Q: How does this starting nanobody sit on its target, an acyl carrier protein from Alphaproteobacteria?

Target: MKAKIREIVAKTVELPGGIDRLTDTSDLYEAGMTSFGSVQLMLALEEAFDVEFPERMLNRKLFSSLATISAALEELAPAGAEG

Starting nanobody: QVQLQESGGGLVQPGGSLRLSCAASGFTSDRFVLSWVRQAPGEGREWVSSISWSTGTTWYADSVKGRFTIARDNVKNTLYLLMDSLKSDDTAVYYCAKLDLVGGPPQFLYWGQGTQVTVSS

The predicted pose of the binder on its target:
């Protein structure tokens, strides 16, 4: 899951220095992701994982790191849907 | 065919308020993001605000946060931008635009013709 998320972030958001220097808990906004970048990332993630983020998840904290994104996607992806 | 048409622009004094509308049609689903983007004279386009059509979740540029409110009316298929505490820096043509995927990062593919907002003392 996190490898796929990392790929999507790299393709969607222009980060100075790229994604490879970031850990799973590194703050994406501090790395250069803009507020508009988070809108783009939301759409890309929803398309790739075939989910729709509920409004209460769609805040600054959701897109703050690969770890928070991964946790949100795991919550939305029921065990039956994966397998 | 996606069609977007802005209205509601005009001349307003600093500190004033204005509400823009964007009539939107030609959508096949409600899973999309509509946005306001503005362009001041002699400058590039600046993203202002976005809303998820299906969930109503909103995003704002730092320059307008706390002053502007984006909203939608699903029944009328209309996007709004309520602008308060207007400043001269807000003077621009305001465009309604649809953010969409084209096999890469989401981009603005559909644009309205724009509506002029002028903030002048």
């Amino acid at each position: 899951m996190k490898a796929k998320i990392r790929e999507i972030v790299a393709k969607t958001v222009e980060l100075p220095g790229g994604i490879d220097r970031l850990t799973d808990t590194s703050d994406l906004y501090e790395a250069g992701m803009t507020s508009f970048g988070s809108v783009q990332l939301m759409l890309a993630l929803e398309e790739a994982f075939d989910v729709e983020f509920p409004e209460r998840m769609l805040n600054r904290k959701l897109f703050s790191s690969l770890a928070t994104i991964s946790a949100a996607l795991e919550e939305l992806a029921p065990a039956g849907a994966e397998g | 065919q996606v069609q977007l048409q802005e209205s509601g622009g005009g001349l307003v004094q600093p500190g004033g308020s204005l509400r823009l509308s964007c009539a939107a049609s030609g959508f096949t689903s409600d899973r999309f993001v509509l946005s306001w983007v503005r362009q001041a004279p002699g400058e590039g386009r600046e993203w202002v605000s976005s809303i998820s059509w299906s969930t109503g979740t909103t995003w704002y540029a730092d320059s307008v946060k706390g002053r502007f409110t984006i909203a939608r009316d699903n029944v009328k298929n209309t996007l709004y931008l309520l602008m308060d505490s207007l400043k001269s820096d807000d003077t621009a043509v305001y465009y309604c635009a649809k953010l969409d995927l084209v096999g890469g990062p989401p981009q603005f593919l559909y644009w309205g013709q724009g509506t002029q907002v002028t903030v002048s003392s």

A: Every structure here, and every gain or loss, is a computational estimate, not a measurement. Residues are numbered sequentially along each chain, not by an antibody scheme.

The nanobody covers a largely hydrophobic helical face made of target Phe36, Val39, Met42 and Leu43, using Val33, Trp47, Ser50, Trp59, Leu99, Pro106 and Phe108. The backbone of Pro106 also hydrogen-bonds to target Gln40. Along a neighboring target loop, nanobody Arg31 hydrogen-bonds to the backbone of Val51, and nanobody Ser54 to Glu52. This design is the first baseline, and all mutations are in the nanobody.

Q: Before I order leucine 101 to glutamate with proline 106 to serine, is the pair predicted to hurt binding?

A: Yes, predicted binding suffers. In the baseline, these CDR3 residues lie against the target helix: Leu101 grazes its Leu43, Ala44 and Glu47, while Pro106 rests on its Gln40 and Leu43. The variant has no reliable pose. A negative charge near target Glu47 or the loss of the rigid proline ring could be responsible.

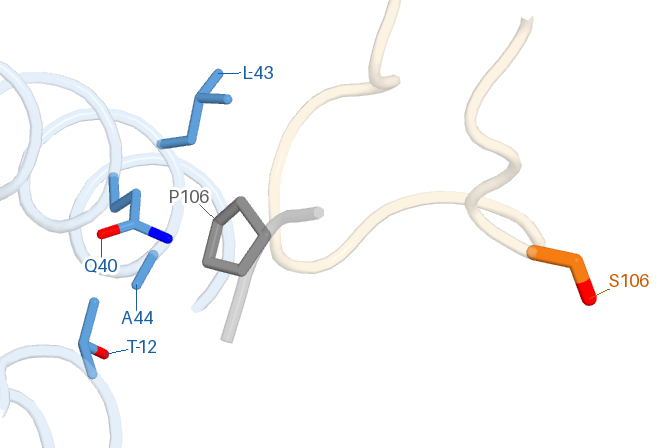
Proline 106 to serine, overlaid on the baseline pose, with the old side chain gray, the new one orange, and target Thr12, Gln40, Leu43 and Ala44 blue. The close-ups each come from a single predicted structure, whose polar contacts are dashed; the description keeps to bonds found in a majority of the models.

Q: What happens to binding in the arginine 31 to leucine variant?

A: It is predicted to fall sharply. Arg31, in CDR1, hydrogen-bonds to the backbone of target Val51, in an acidic stretch. Leucine has neither a charge nor a side-chain donor, and the model cannot place the variant with confidence. This patch probably needs a polar, positive partner.

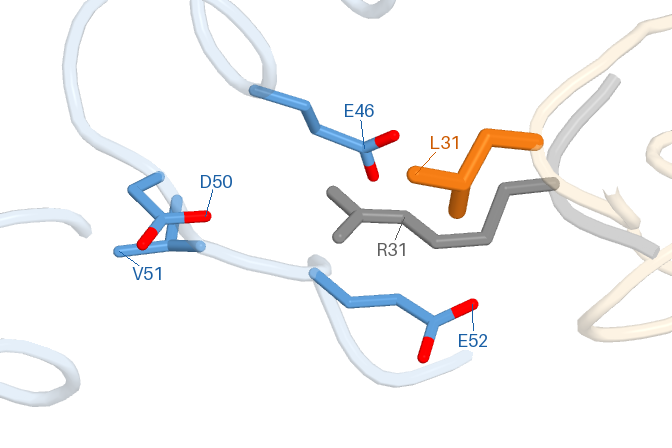
Arginine 31 to leucine, overlaid on the baseline pose near target Glu46, Asp50, Val51 and Glu52.

Q: What is the expected affinity change for leucine 99 to glutamate with proline 106 to glycine?

A: A large predicted decrease. Leu99, in CDR3, normally lies against target Phe36 and Leu43, and Pro106 shares Leu43. No dependable complex emerges. Burying a carboxylate on a hydrophobic surface is costly, and glycine makes a loop more flexible, so either mutation may contribute.

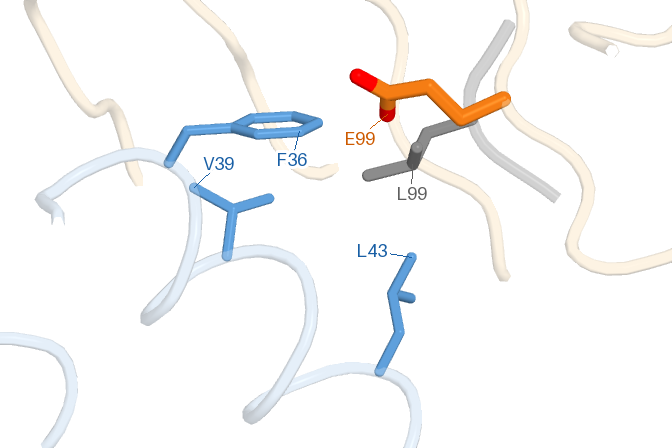
Leucine 99 to glutamate, overlaid on the baseline pose beside target Phe36, Val39 and Leu43.

Q: What is the predicted effect on binding of threonine 55 to leucine with leucine 101 to alanine?

A: Positive. In CDR2, Thr55 touches target Glu52, whereas Leu55 meets target Pro54, a more natural partner for a nonpolar side chain. Ala101 gives up leucine's glancing contacts and has no consistent partner, while nanobody Arg31 gains packing against target Glu52. Neither mutation can take the credit alone, and both enter the new baseline.

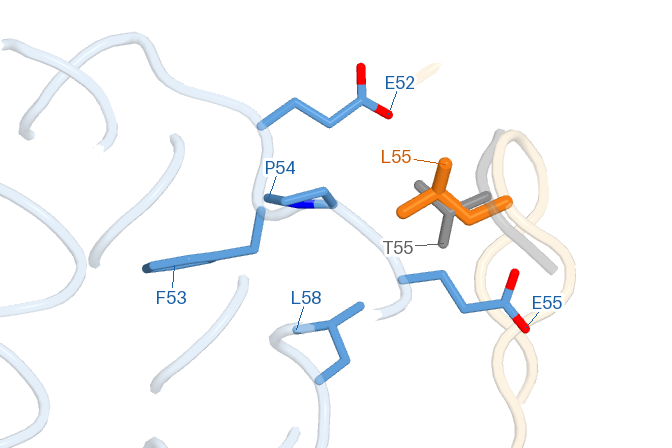
Threonine 55 to leucine, with target Glu52, Phe53, Pro54, Glu55 and Leu58.

Q: In the model, does arginine 31 to phenylalanine with leucine 99 to valine tighten or loosen the complex?

A: It loosens the modelled complex greatly. In this baseline, Arg31 forms a salt bridge with target Asp50 as well as contacting Val51 and Glu52, and Leu99 touches target Phe36, Gln40 and Leu43. The variant's placement is uncertain, but phenylalanine cannot form that bridge, and the shorter valine may underfill the helical site.

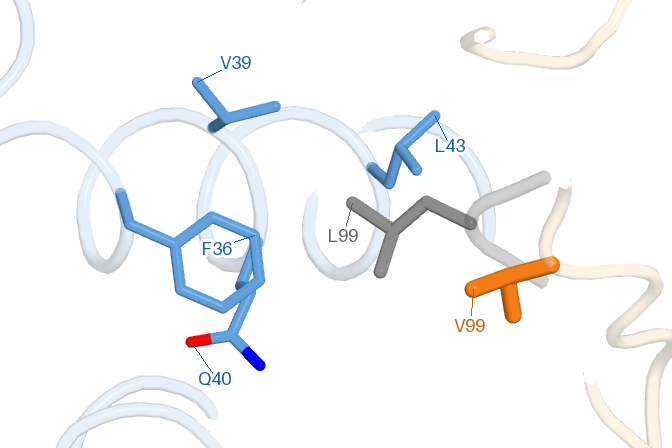
Leucine 99 to valine, overlaid on the baseline pose beside target Phe36, Val39, Gln40 and Leu43.

Q: Should leucine 99 to asparagine be considered a downgrade from the baseline?

A: Yes, a large predicted downgrade. Asparagine is close to leucine in size, but puts a polar amide where hydrocarbon meets target Phe36 and Leu43, and no convincing pose remains. As a single mutation, it shows that position 99 matters in its own right, probably through hydrophobic packing.

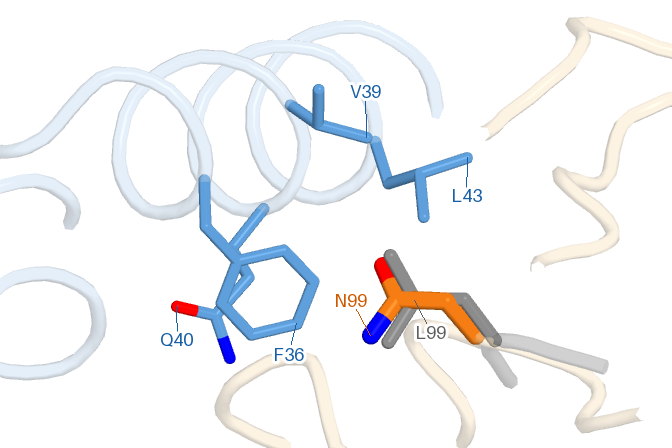
Leucine 99 to asparagine, with target Phe36, Val39, Gln40 and Leu43.

Q: Before arginine 31 to asparagine with leucine 99 to valine goes on the order sheet, is it expected to hurt binding?

A: Yes, predicted binding suffers badly. Asparagine can donate hydrogen bonds, but lacks the reach and charge that Arg31 brings to target Asp50 and Val51. Valine again shortens the side chain facing target Phe36 and Leu43. The pose is unresolved, and the two effects cannot be separated.

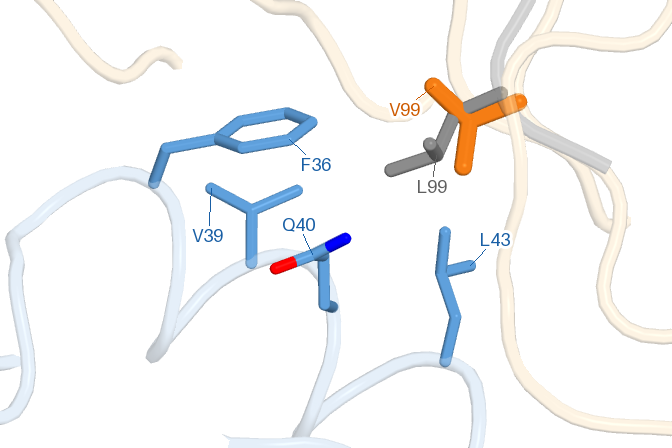
Leucine 99 to valine, with target Phe36, Val39, Gln40 and Leu43.

Q: What happens to binding with serine 50 to valine?

A: It likely drops a long way, according to the prediction. Ser50, in CDR2, only brushes target Val39 in the baseline, and the variant has no trustworthy pose. So faint a contact does not explain the loss. Perhaps a branched side chain crowds neighboring nanobody residues.

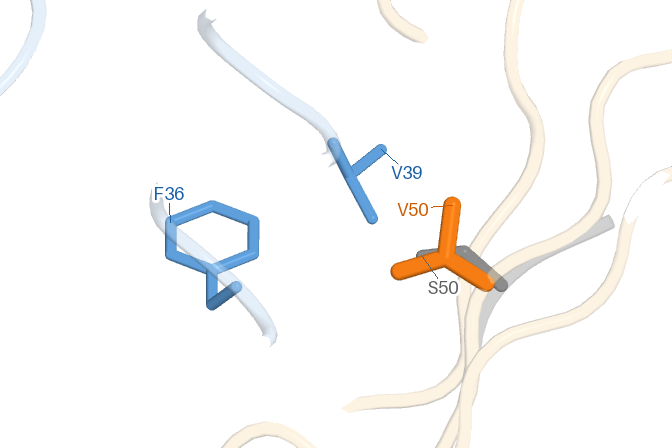
Serine 50 to valine, overlaid on the baseline pose near target Phe36 and Val39.

Q: What affinity change is expected from arginine 31 to alanine with serine 54 to glycine?

A: A steep computed decrease. Both residues normally hold the acidic target loop, Arg31 along Asp50 to Glu52 and CDR2's Ser54 through a hydrogen bond to Glu52. Alanine and glycine strip away the polar side-chain groups, which may be why the model finds no clear binding arrangement.

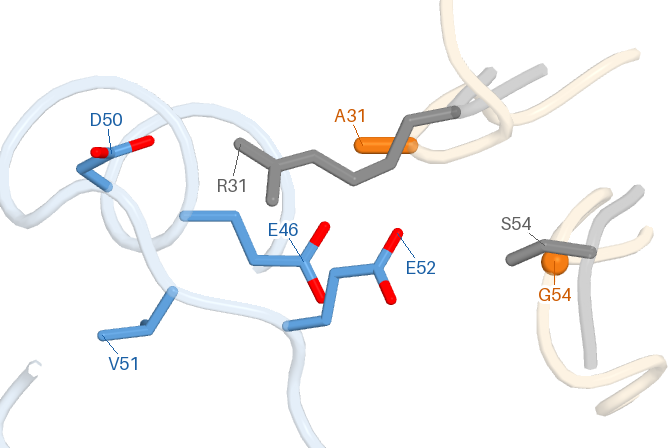
Arginine 31 to alanine and serine 54 to glycine, with target Glu46, Asp50, Val51 and Glu52.

Q: Briefly, what is the effect on binding of arginine 31 to lysine with phenylalanine 108 to isoleucine?

A: Strongly negative, as modelled. Lysine keeps the charge facing target Asp50, but loses arginine's flat, hydrogen-bonding guanidinium group. Isoleucine removes the CDR3 aromatic ring that meets target Phe36. The variant cannot be placed reliably, and whether lysine alone would be tolerated remains open.

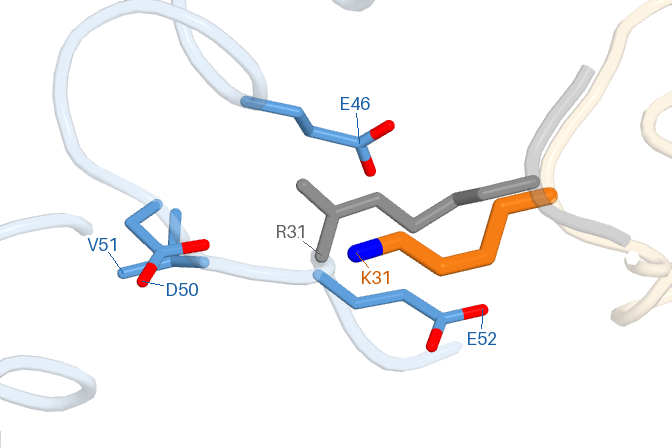
Arginine 31 to lysine, with target Glu46, Asp50, Val51 and Glu52.

Q: Does proline 106 to glycine, by itself, tighten or loosen the modelled complex?

A: It loosens the modelled complex. Gly106 keeps the backbone hydrogen bond to target Gln40, but loses proline's packing against target Gln40, Leu43 and Ala44. Nanobody Asp100 and Gly104 gain backbone hydrogen bonds to that same glutamine. Farther away, Leu55 shifts from target Pro54 to Glu52, and Arg31 stops packing against that glutamate. The added bonds apparently do not make up for the ring's fit and stiffness.

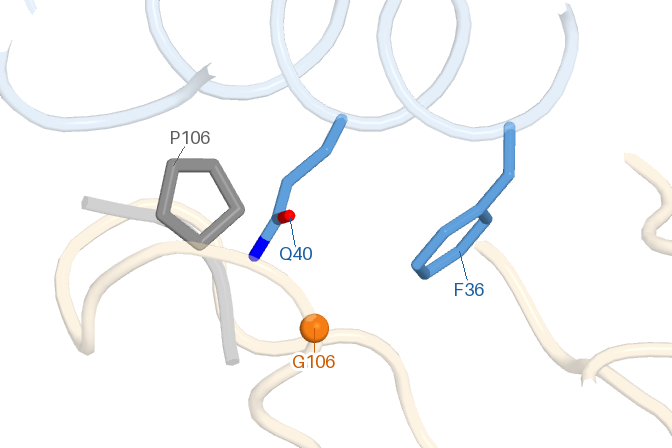
Proline 106 to glycine, with the baseline nanobody overlaid on the variant's pose near target Phe36 and Gln40.

Q: Would leucine 55 to asparagine with proline 106 to asparagine count as a downgrade?

A: Yes, a severe one in the prediction. Leu55 rests on target Pro54 and Pro106 on the target helix, so polar amides replace nonpolar contacts in separate parts of the interface. No credible pose results, plausibly because packing weakens at one or both sites.

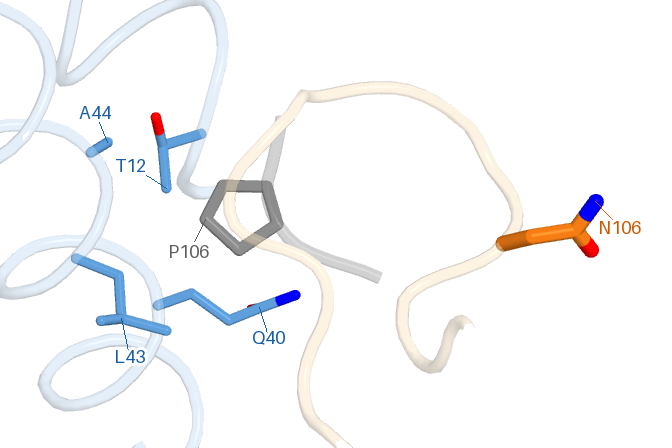
Proline 106 to asparagine, overlaid on the baseline pose near target Thr12, Gln40, Leu43 and Ala44.

Q: Before I order arginine 31 to leucine with valine 33 to leucine, does the model say binding is hurt?

A: Yes, modelled binding suffers greatly. Val33, in CDR1, sits against target Val39 and Leu43, where leucine adds bulk, and the variant's position is unclear. Leucine at 31 is already very damaging alone, presumably through lost polar contacts, so this says little about position 33.

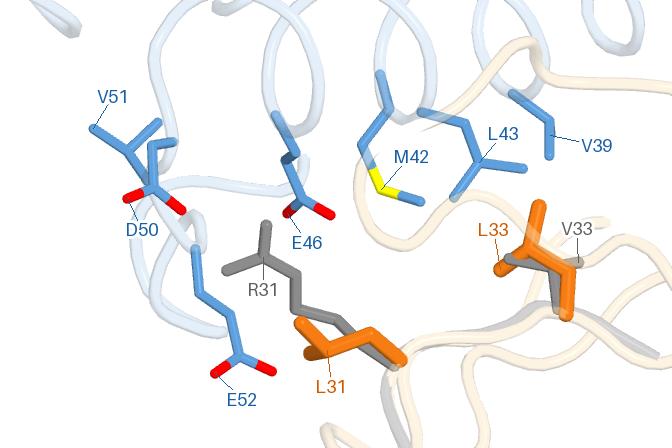
Valine 33 to leucine and arginine 31 to leucine, overlaid on the baseline pose near target Val39, Leu43, Asp50, Val51 and Glu52.

Q: What happens to binding with arginine 31 to histidine and valine 33 to phenylalanine?

A: It is expected to go far down. Histidine is shorter than arginine and mostly neutral, a poor substitute in the bridge to target Asp50. Phenylalanine may be too large for valine's place against target Val39 and Leu43. Without a settled pose, both explanations are tentative.

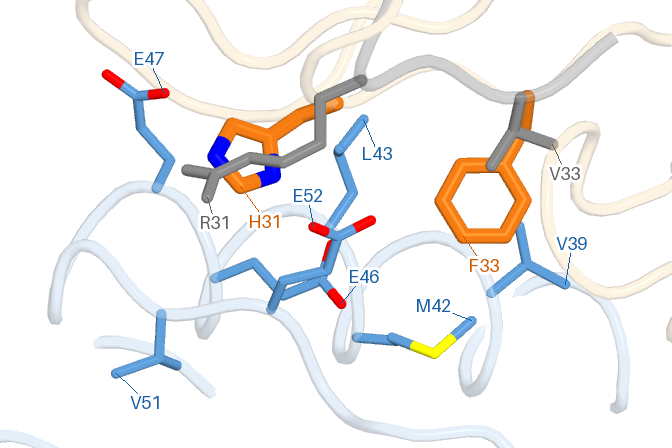
Arginine 31 to histidine and valine 33 to phenylalanine, with target Val39, Met42, Leu43, Glu46 and Glu52.

Q: What is the expected affinity change for serine 52 to leucine?

A: A predicted increase. Ser52, in CDR2, has no lasting contact, whereas Leu52 reaches target Met42. Nanobody Arg31 also gains a salt bridge to target Glu46 and a hydrogen bond to the backbone of target Phe53. Some packing is lost: Leu55 leaves target Pro54, Thr57 eases off target Leu58, and Pro106 leaves target Leu43. Covering the hydrophobic methionine and resettling the arginine seem to outweigh that. Leu52 joins Leu55 and Ala101 in the baseline.

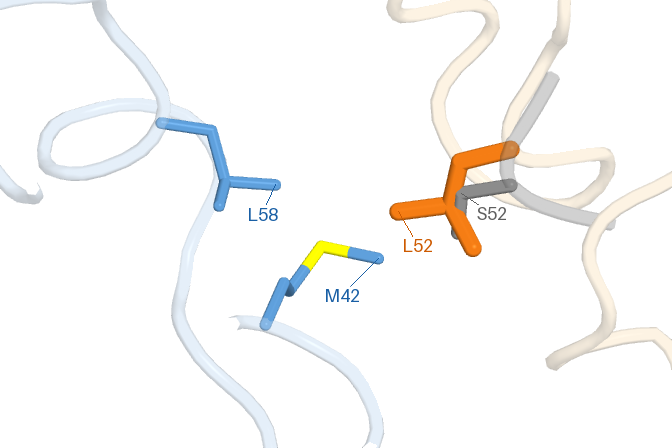
Serine 52 to leucine, with target Met42 and Leu58.

Q: What is the computed effect on binding of arginine 31 to histidine with tryptophan 59 to valine?

A: Negative. Arg31 now forms salt bridges with target Glu46 and Glu52. His31 touches both and hydrogen-bonds to Glu46, but lacks the bridges and the bond to target Phe53. In CDR2, Trp59 covers target Val39 and Met42, while Val59 meets target Ser35 and Val39. Nanobody Val33 gains contact with target Val39 too. Lost charge pairing, reduced cover of the methionine, or both could explain the decline.

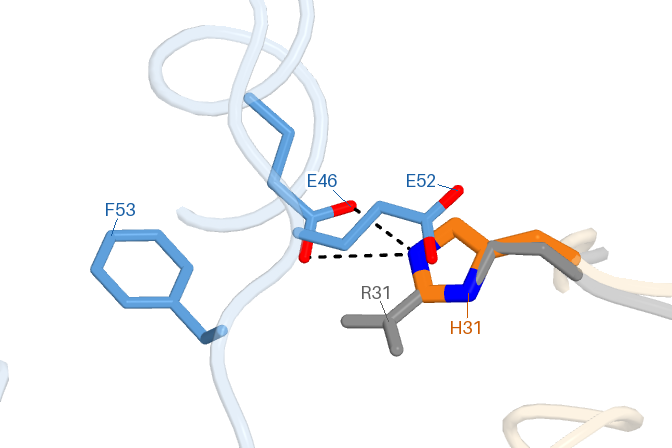
Arginine 31 to histidine, with target Glu46, Glu52 and Phe53.

Q: In the model, does leucine 55 to valine with threonine 57 to valine tighten or loosen the complex?

A: It tightens the modelled complex. Val55 lies against target Glu55, as Leu55 does in the baseline. Nearby in CDR2, Thr57 only skims target Leu58, while Val57 packs against it. Swapping a hydroxyl for a methyl plausibly suits that leucine, though neither mutation is isolated. In CDR3, Gly103 gains a backbone hydrogen bond to target Glu47, Pro106 regains target Leu43, and Leu99 loses contact with target Val39. Both valines are kept.

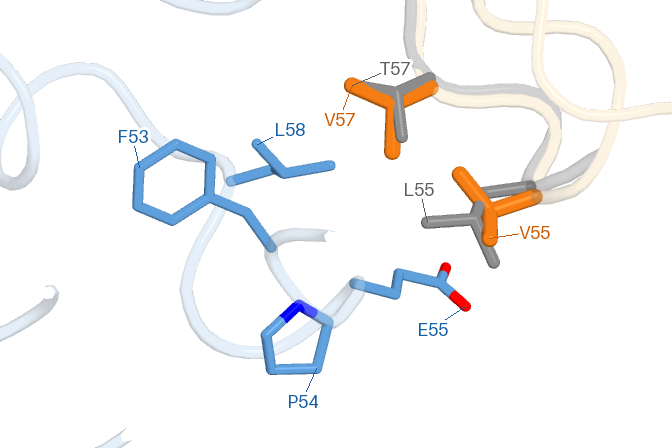
Leucine 55 to valine and threonine 57 to valine, with target Phe53, Pro54, Glu55 and Leu58.

Q: Which design comes out best overall?

A: That last variant. Relative to the start, it carries serine 52 to leucine, threonine 55 to valine, threonine 57 to valine and leucine 101 to alanine, with Ala101 now resting on target Leu43 and Glu47. It is predicted to be far better than the starting design, with moderate confidence in its interface.

Final nanobody: QVQLQESGGGLVQPGGSLRLSCAASGFTSDRFVLSWVRQAPGEGREWVSSILWSVGVTWYADSVKGRFTIARDNVKNTLYLLMDSLKSDDTAVYYCAKLDAVGGPPQFLYWGQGTQVTVSS

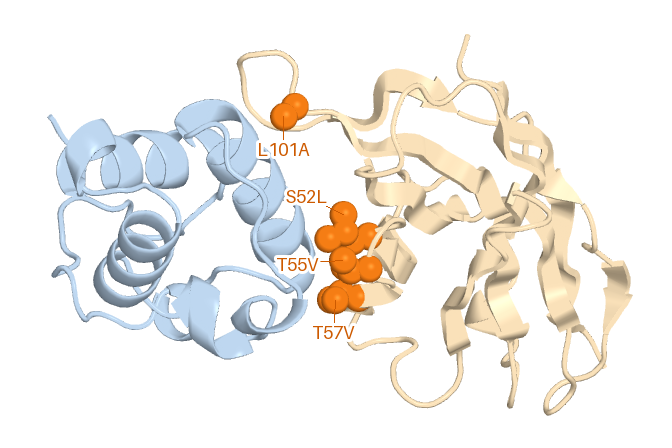
The whole final complex, with the target pale blue, the nanobody pale orange, and side chains that differ from the start as orange spheres.

Q: So what does this target want from a binder?

A: The predictions favor nonpolar cover for its helical face and an arginine for its acidic edge. Single mutations give the clearest support to Arg31 beside target Glu46 and Glu52, Leu99 on target Phe36 and Leu43, Pro106 against target Gln40, and Leu52 on target Met42.

Aromatic Trp47, Trp59 and Phe108 and compact Val33, Val55, Val57 and Ala101 complete the favored nanobody surface, although their individual contributions are unresolved. The predictions argue against replacing Arg31, putting polar groups at 99, removing the proline ring at 106, or assuming that extra hydrophobic bulk always helps: it is favored at nanobody position 52, but position 50 does far better with serine than with valine.